The target is the chorismate mutase domain-containing protein from Methanomicrobia, and the sequence here may be one domain of it. Chorismate mutases catalyze a step on the route to phenylalanine and tyrosine.

Target sequence: MPHRVERLQEIRRKIDEIDDAIAELLIKRMKYARQARAEKMRMKMPVTDLQREKEVIERWRAHARRGNNEVSEDLLQRIAELVTEYTRREELRDAKKMEIEIETE

The binder is a 94-residue minibinder.

Starting design: QSFVREIFKILREMYDRGDGSDAMREFYVDVVLRIAQSRREKGGGITAEEVFKIIKEVAEQLRKQYDGLEEDMAEVIEEAIKRIEELAKKEKKE

Predicted complex (target, then binder):
């Protein structure tokens, strides 16, 4: 019995480490998304890119297929959709902020 | 300046009338951010001609992405241009 409790606790610690890493990588991804947006603005390119978003989502789905669907393709697709959605929410928030800053000149 | 503020008000009104569609949201975001960036590069100023150029460029880019929404975008662009032209006339009377 103690051996099984120790095994469960070990597995939980590994899960906690993975969850920490996922969260850190998501934060880092949002940082790079902001950097990409800044570069697009400097280059006079569109900030929004529907084709790029489709490519990102497909990239996440492909990982599920390469992993023999141990994690569902739908799960990875939905996570990718959330990540791209929140990038767009930041863009909208930034646009509204620019309006306010310019209005207060 | 008040000219840019009125442009943003017009753009926001057009976005609201467009049902908050993805295309209208992206038109609003790209135009506003491009205007803000151009002003920053030029020390806070932007002309009506520069705004017209930005609006047209963003519209063309989005039309390529949103094939089924072209007519709605054209109507938004035409109305925005007309209102901005009217603002420019008002500003010159100052």
């Amino acid at each position: 019995m103690p051996h099984r409790v120790e095994r469960l606790q070990e597995i939980r610690r590994k899960i906690d480490e993975i969850d920490d890493a996922i969260a850190e990588l998501l934060i880092k991804r949002m940082k790079y998304a902001r950097q990409a947006r800044a570069e697009k603005m400097r280059m006079k390119m569109p900030v929004t890119d529907l084709q790029r978003e489709k490519e990102v989502i497909e990239r996440w789905r492909a990982h599920a297929r390469r992993g023999n669907n141990e994690v569902s393709e739908d799960l990875l697709q939905r996570i990718a959709e959330l990540v791209t959605e929140y990038t767009r929410r930041e863009e909208l928030r930034d646009a509204k902020k620019m309006e306010i800053e310019i209005e207060t000149e | 300046q008040s000219f840019v503020r009125e442009i943003f008000k017009i753009l926001r009104e057009m976005y609201d009338r467009g049902d908050g569609s993805d295309a209208m949201r992206e038109f609003y975001v790209d135009v506003v951010l491009r205007i803000a960036q151009s002003r920053r590069e030029k020390g806070g100023g932007i002309t009506a001609e520069e705004v017209f150029k930005i609006i047209k460029e963003v519209a063309e880019q989005l039309r390529k992405q949103y094939d089924g929404l072209e007519e709605d975008m054209a109507e938004v662009i035409e109305e925005a241009i007309k209102r901005i032209e009217e603002l420019a006339k008002k500003e010159k009377k100052e």

In the starting model, two binder helices do most of the work. Helix 1 sets Val4, Arg5, Phe8 and Arg12 against the end of a long target helix, around Glu99, Ile102 and Glu103. Helix 2 runs along the same target helix from Glu91 to Met98, with Tyr28, Val29, Val32, Leu33 and Ala36 facing it. It also reaches a target loop, where Asp30 hydrogen-bonds to Thr48 and to the backbone of Val47, and Glu41 forms a salt bridge with Lys44. Helix 3 adds Gln61, which touches Pro46.

Every structure and every ranking below is computed; nothing here was measured in a lab. Each mutant is compared with the template, the best-ranked design so far, and replaces it only by ranking higher.

What happens if two aromatic side chains change together, Phe8→Leu + Tyr28→Phe? In the template, Phe8 on helix 1 rests against the target's Glu99 and Ile102. Tyr28 on helix 2 covers Leu92 and Lys96 and hydrogen-bonds to Glu99.

Result: the mutant ranks far lower, so the template stays. The model gives neither new side chain a trustworthy position. One edit removes a ring and the other a hydroxyl, and either loss could plausibly hurt, but the pair can't be separated here.

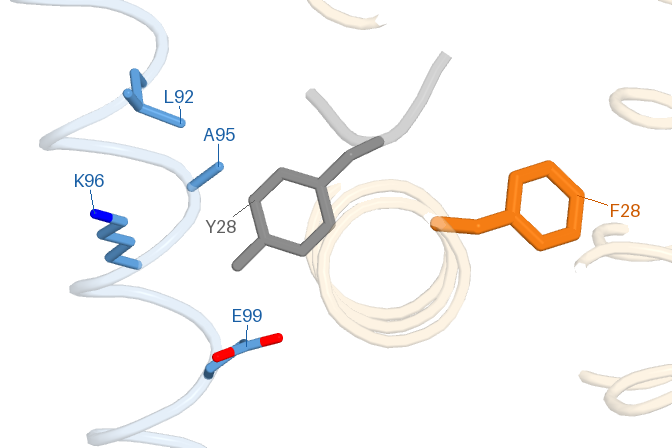
Binder edit Tyr28→Phe laid onto the earlier design's pose, with the old side chain gray, the new one orange, and target residues Leu92, Ala95, Lys96 and Glu99 blue. In every panel, a dashed line is a polar contact in that particular model; some don't hold up in repeat predictions, and the text doesn't count them.

Can helix 3 contribute more through Leu62→Arg? Leu62 has no steady contact with the target, though its neighbor Gln61 touches Pro46.

Result: the mutant ranks about level with the template, which is kept. Arg62 now hydrogen-bonds to the backbone of the target's Thr48, and a few other loop contacts appear nearby. The contacts don't explain why these additions bring no predicted gain.

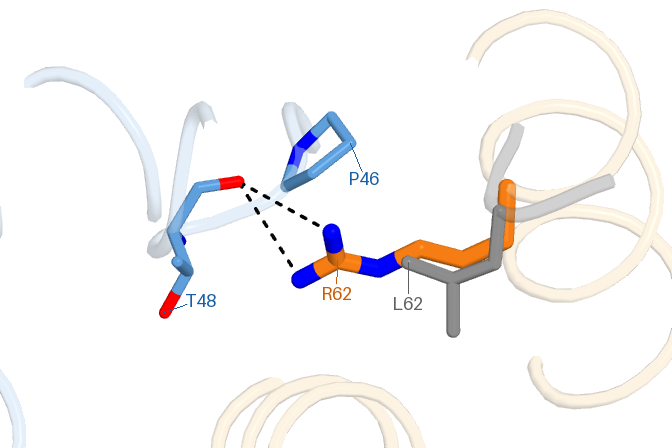
Binder edit Leu62→Arg near target residues Pro46 and Thr48.

Would a smaller, more polar ring do at position 8? The edit is Phe8→His, again where Phe8 meets Glu99 and Ile102 of the target.

Result: this one ranks lower, and Phe8 remains. His8 has no reliable modelled placement, so its contacts can't be read. Histidine is still aromatic but much more polar than phenylalanine, which probably suits the greasy side of Ile102 less well.

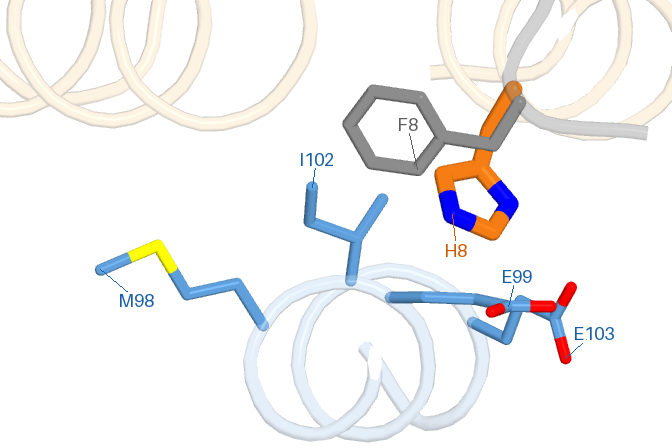
Binder edit Phe8→His beside target residues Met98, Glu99, Ile102 and Glu103.

How much do two helix 2 side chains matter? The edits are Tyr28→Gly + Gln37→Val. Tyr28 touches Leu92 and Lys96 and hydrogen-bonds to Glu99, while Gln37 lies against Met41 on the target.

Result: the mutant ranks lower and the template is unchanged. Neither new residue is placed with confidence. Glycine has no side chain with which to replace the tyrosine's contacts, a likely part of the problem, though the share due to Gln37→Val is unknown.

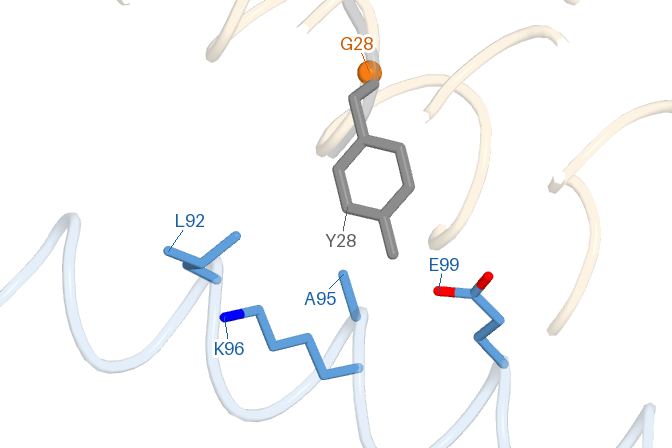
Binder edit Tyr28→Gly beside target residues Leu92, Ala95, Lys96 and Glu99.

What if bulk is added on helix 1 and trimmed on helix 2, with Arg12→Tyr + Val29→Ala? Arg12 makes a salt bridge with the target's Glu99, and Val29 nestles against Glu91 and Leu92.

Result: down again, with a lower rank and no change of template. The model is unsure where either new side chain goes. Alanine offers less greasy surface than valine, which may contribute, but the two edits remain tangled.

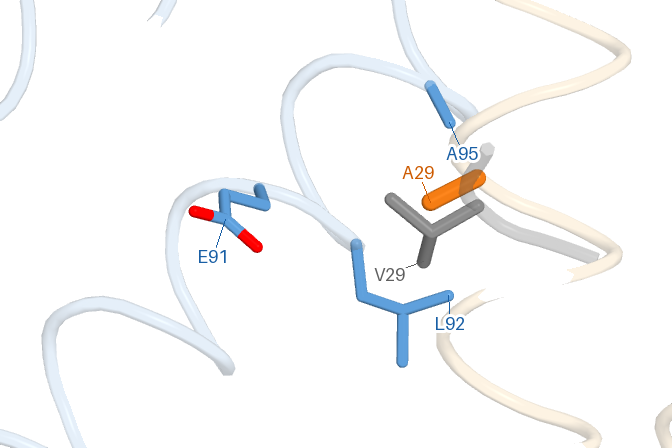
Binder edit Val29→Ala beside target residues Glu91, Leu92 and Ala95.

Do two gentle swaps, Arg5→Lys + Asp30→Asn, change anything? Arg5 rests on the target's Glu103. Asp30 hydrogen-bonds to Thr48 and to the backbone of Val47.

Result: the mutant ranks about the same, so neither edit is carried forward. Lys5 stays on Glu103 and gains a hydrogen bond to its backbone. Asn30 keeps the bond to the Val47 backbone and touches Pro46, but loses the one to Thr48. Both replacements are close in size to the originals, which may be why so little shifts.

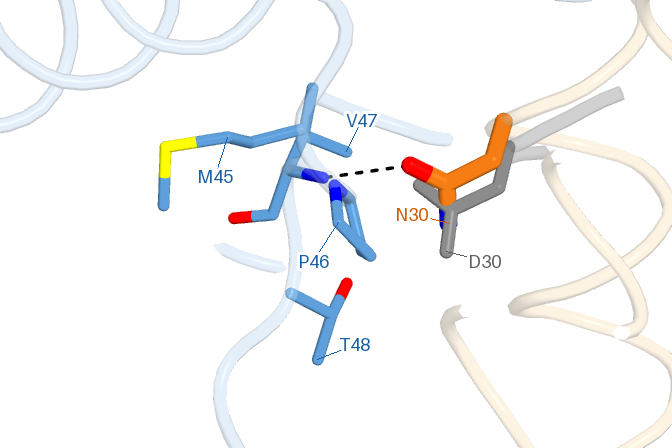
Binder edit Asp30→Asn near target residues Met45, Pro46, Val47 and Thr48.

Is the salt bridge from Arg12 to the target's Glu99 needed? Arg12→Ala removes it and changes nothing else.

Result: the rank hardly moves, and the template keeps its arginine. Ala12 makes only slight contact with Glu99. The salt bridge therefore seems to add little to predicted binding, perhaps because such a charged pair is exposed to water.

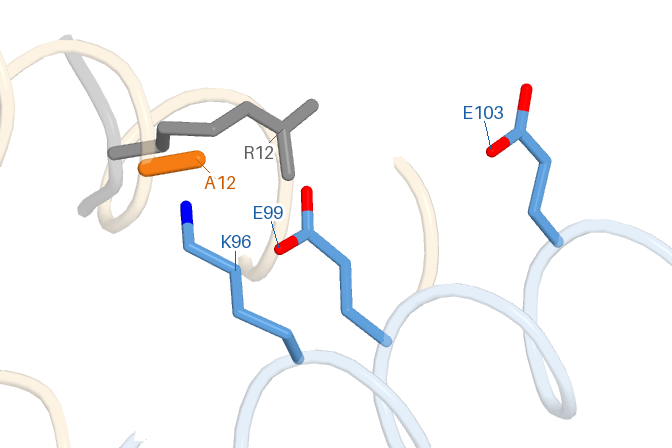
Binder edit Arg12→Ala beside target residues Lys96, Glu99 and Glu103.

Can a polar side chain replace the valine at position 29? In Val29→Gln, the residue being replaced sits against Glu91 and Leu92 of the target.

Result: the mutant ranks lower, this time with a single edit to account for it. Gln29 has no dependable position in the model. A longer, polar side chain is probably a poor substitute for a compact greasy one beside Leu92.

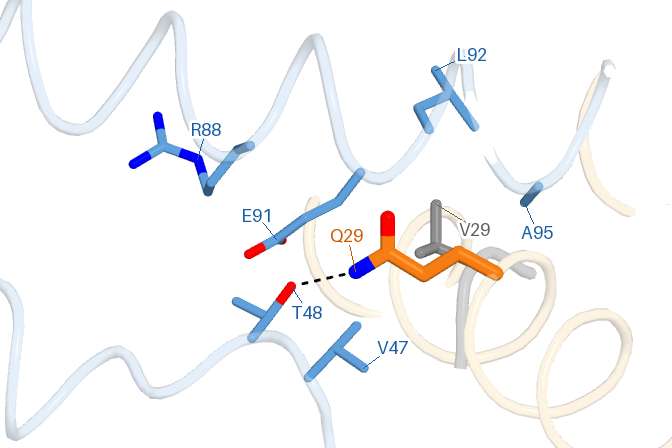
Binder edit Val29→Gln near target residues Val47, Thr48, Arg88, Glu91, Leu92 and Ala95.

What about a larger ring and a new charge on the same face of helix 2, Tyr28→Trp + Val32→Glu? Tyr28 covers Leu92 and Lys96 and hydrogen-bonds to Glu99. Val32 sits on the target's Ala95.

Result: the mutant falls far below the template. Neither new side chain can be placed reliably. A negative charge in valine's spot, close to Ala95 and not far from Glu99, is a plausible culprit, but the tryptophan may share the blame.

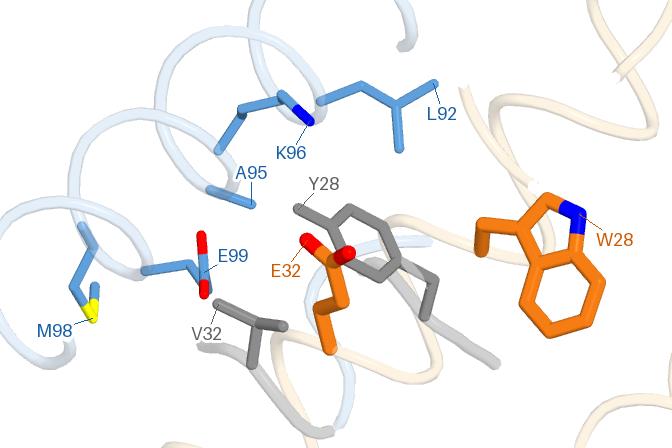
Binder edits Tyr28→Trp and Val32→Glu beside target residues Leu92, Ala95, Lys96, Met98 and Glu99.

Is there room for two tyrosines, Ser2→Tyr + Val32→Tyr? Ser2 has no steady target contact, whereas Val32 lies against Ala95.

Result: it ranks lower, and the template holds. The modelled positions of both tyrosines are too uncertain to interpret. Tyrosine is far bulkier than valine, so crowding at position 32 is a reasonable guess.

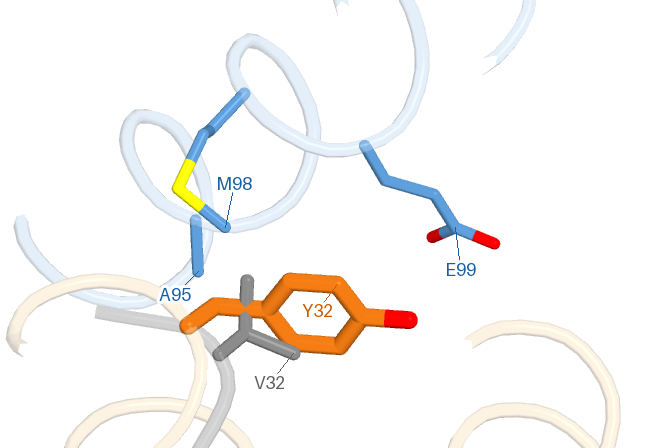
Binder edit Val32→Tyr beside target residues Ala95, Met98 and Glu99.

What does a short polar side chain do at position 12? The edit is Arg12→Asn, replacing the arginine that forms a salt bridge with the target's Glu99.

Result: the mutant ranks higher and becomes the new template, carrying Asn12 forward. Asn12 hydrogen-bonds to both Lys96 and Glu99. Phe8 also reaches Glu103 and Val32 reaches Glu99, while Val4 and Arg5 lose contacts. An uncharged polar group can pair with either charged neighbor, which may be why it suits this spot.

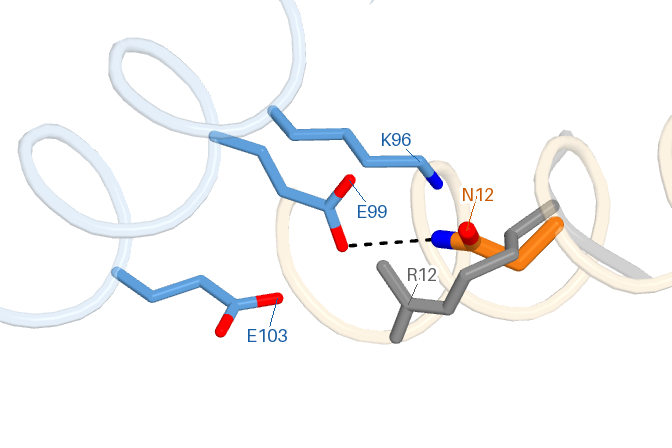
Binder edit Arg12→Asn beside target residues Lys96, Glu99 and Glu103.

What follows from reversing a charge at the start of helix 2, with Asp22→Arg? Asp22 has only slight contact with the target's Arg88.

Result: another higher rank, so Arg22 joins Asn12 in the template. Arg22 forms a salt bridge with Glu53 and lies along Arg88, despite their matching charges. Asp30 also gains hydrogen bonds to Thr48. The attraction between Arg22 and Glu53 is the likeliest source of the gain.

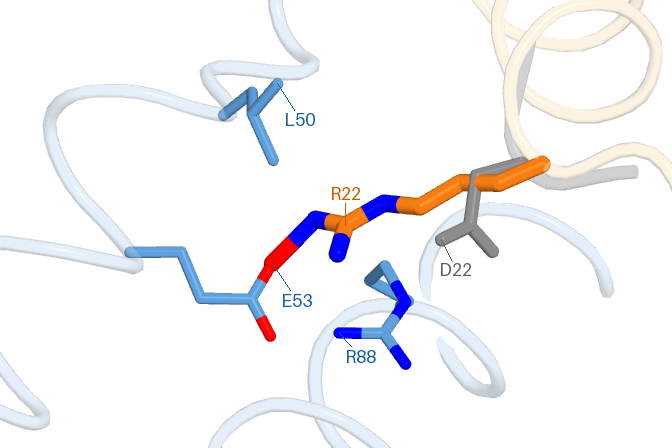
Binder edit Asp22→Arg near target residues Leu50, Glu53 and Arg88.

Could a ring serve at position 22 while position 30 gets smaller? The edits are Arg22→Tyr + Asp30→Ser. Arg22 has its salt bridge with Glu53, and Asp30 now touches Pro46 and Thr48 and hydrogen-bonds to Thr48 and the Val47 and Thr48 backbones.

Result: the mutant ranks far lower. Tyr22 lies on Leu50 and Arg88 but has no salt bridge, and Ser30 only grazes Val47. Losing two charged side chains, and the polar contacts they made, probably costs a lot, though the split between them is unknown.

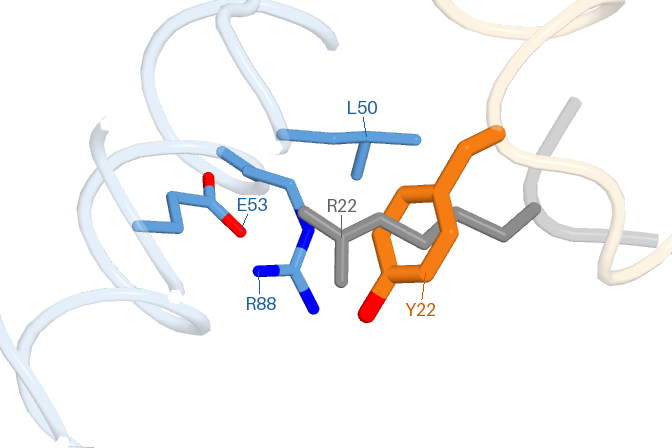
Binder edit Arg22→Tyr near target residues Leu50, Glu53 and Arg88.

Does Phe8→Leu behave differently on its own? In the current template, Phe8 touches Glu99, Ile102 and Glu103 of the target.

Result: alone, it still ranks lower, and Phe8 stays. Leu8 keeps Glu99 and Ile102 but loses Glu103. Leucine is greasy too, so the smaller size and missing ring are the likely shortfall.

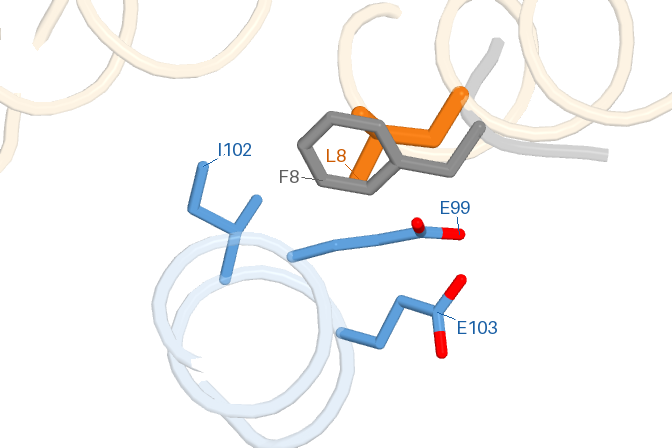
Binder edit Phe8→Leu beside target residues Glu99, Ile102 and Glu103.

What if helix 2 takes Arg25→Glu + Ala36→Thr? Arg25 has no steady contact in this template, and Ala36 rests on the target's Met98.

Result: the mutant ranks far lower. Yet Glu25 now touches Leu92, and Thr36 still meets Met98. Asn12 loses its hydrogen bond to Glu99 and Phe8 its contact with Glu103. These shifts don't clearly explain so large a drop, or say which edit drives it.

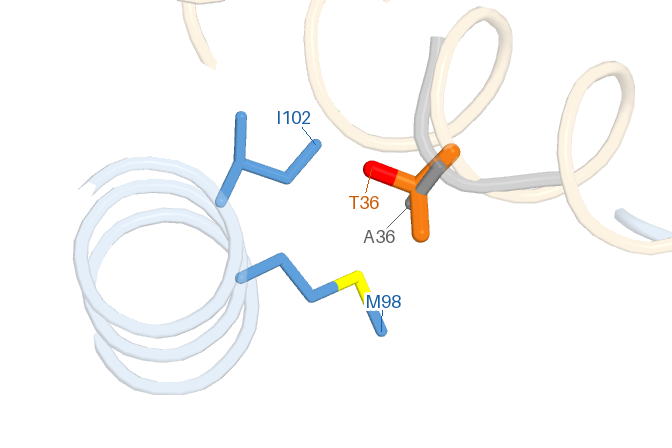
Binder edit Ala36→Thr beside target residues Met98 and Ile102.

Can flexible or slightly larger greasy side chains take over, as Tyr28→Met + Val32→Ile? Tyr28 covers Leu92, Ala95 and Lys96 and hydrogen-bonds to Glu99. Val32 touches Ala95 and Glu99.

Result: this pair ranks lower, leaving the template as it was. Met28 makes only faint contact with Leu92 and Lys96, while Ile32 keeps both of valine's contacts. Methionine has neither ring nor hydroxyl, so position 28 looks the likelier weak point, without proof.

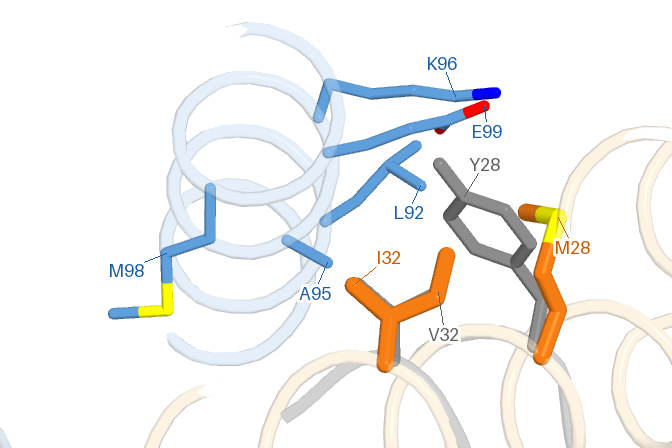
Binder edits Tyr28→Met and Val32→Ile beside target residues Leu92, Ala95, Lys96, Met98 and Glu99.

Is there space for an aromatic ring at position 33? The edits are Arg5→Lys + Leu33→Tyr. Arg5 has slight contact with Glu103, and Leu33 sits among Met41, Val47, Asp94 and Ala95 of the target.

Result: the mutant ranks higher, and both edits enter the template. Tyr33 keeps Met41, Val47 and Ala95, gives up Asp94, and adds Arg37 and Met98. Lys5 still only skims Glu103. The larger ring's wider reach probably helps, although the edits were not tested apart.

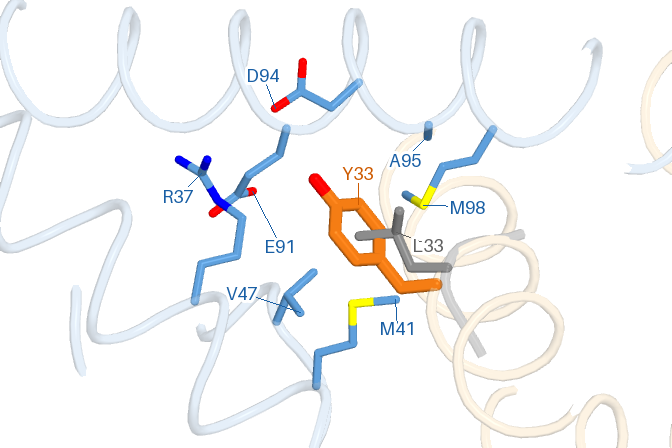
Binder edit Leu33→Tyr among target residues Arg37, Met41, Val47, Glu91, Asp94, Ala95 and Met98.

What do two shorter side chains do on helix 2, Glu26→Asp + Arg39→Asn? Glu26 touches the target's Thr48. Arg39 lies on Ile102 and forms a salt bridge with Glu105.

Result: the mutant ranks higher and becomes the template. Asp26 stays on Thr48, and Asn39 swaps the salt bridge for a hydrogen bond to Glu105, leaving Ile102. Gln37 also reaches Lys44, and Gln65 bonds to the Asp49 backbone. The contacts don't settle which edit helps, or why.

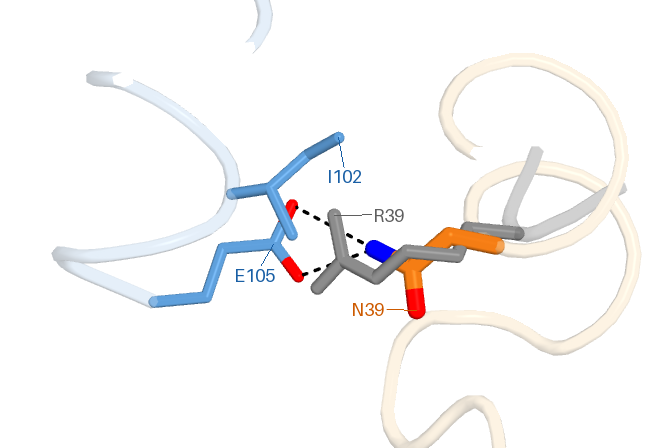
Binder edit Arg39→Asn near target residues Ile102 and Glu105.

That last template is the best design overall. It carries Arg5→Lys, Arg12→Asn, Asp22→Arg, Glu26→Asp, Leu33→Tyr and Arg39→Asn, ranks far higher than the starting design, and has a confidently modelled interface.

Final design: QSFVKEIFKILNEMYDRGDGSRAMRDFYVDVVYRIAQSNREKGGGITAEEVFKIIKEVAEQLRKQYDGLEEDMAEVIEEAIKRIEELAKKEKKE

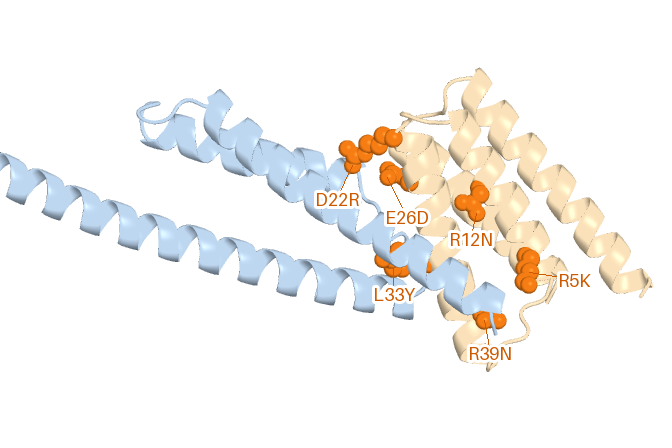
The whole final complex, with the target pale blue, the binder pale orange, and the side chains that differ from the start shown as orange spheres.

What does this target want from a binder? The predictions favor a greasy, well-fitted face along the target helix from Glu91 to Glu103, with polar groups at its edges. Position 8 wants phenylalanine: leucine and histidine each rank lower alone. Position 29 favors valine, since glutamine alone ranks lower and alanine does so in a pair. Tyrosine at 28 and valine at 32 look worth keeping, because every mutant that changes them ranks lower, but always alongside another edit. Position 33 appears to welcome a tyrosine that spreads over Met41, Val47 and Met98, with the same caution about pairing.

At the edges, the predictions favor matching the target's charges and polar groups without assuming that every salt bridge pays. At position 12, asparagine outranks arginine, while alanine merely equals it. At position 22, arginine facing Glu53 ranks above aspartate. Position 30 seems to want a side chain that can hydrogen-bond to the loop at Val47 and Thr48: asparagine is tolerated in a pair, and serine appears in one that ranks far lower. Asparagine at 39 and aspartate at 26 arrive together, so their separate value is open.

The things to avoid are polar replacements at 8 and 29, and probably a charge or a large ring at 32. Extra contacts alone are no guarantee either, as arginine at 62 shows.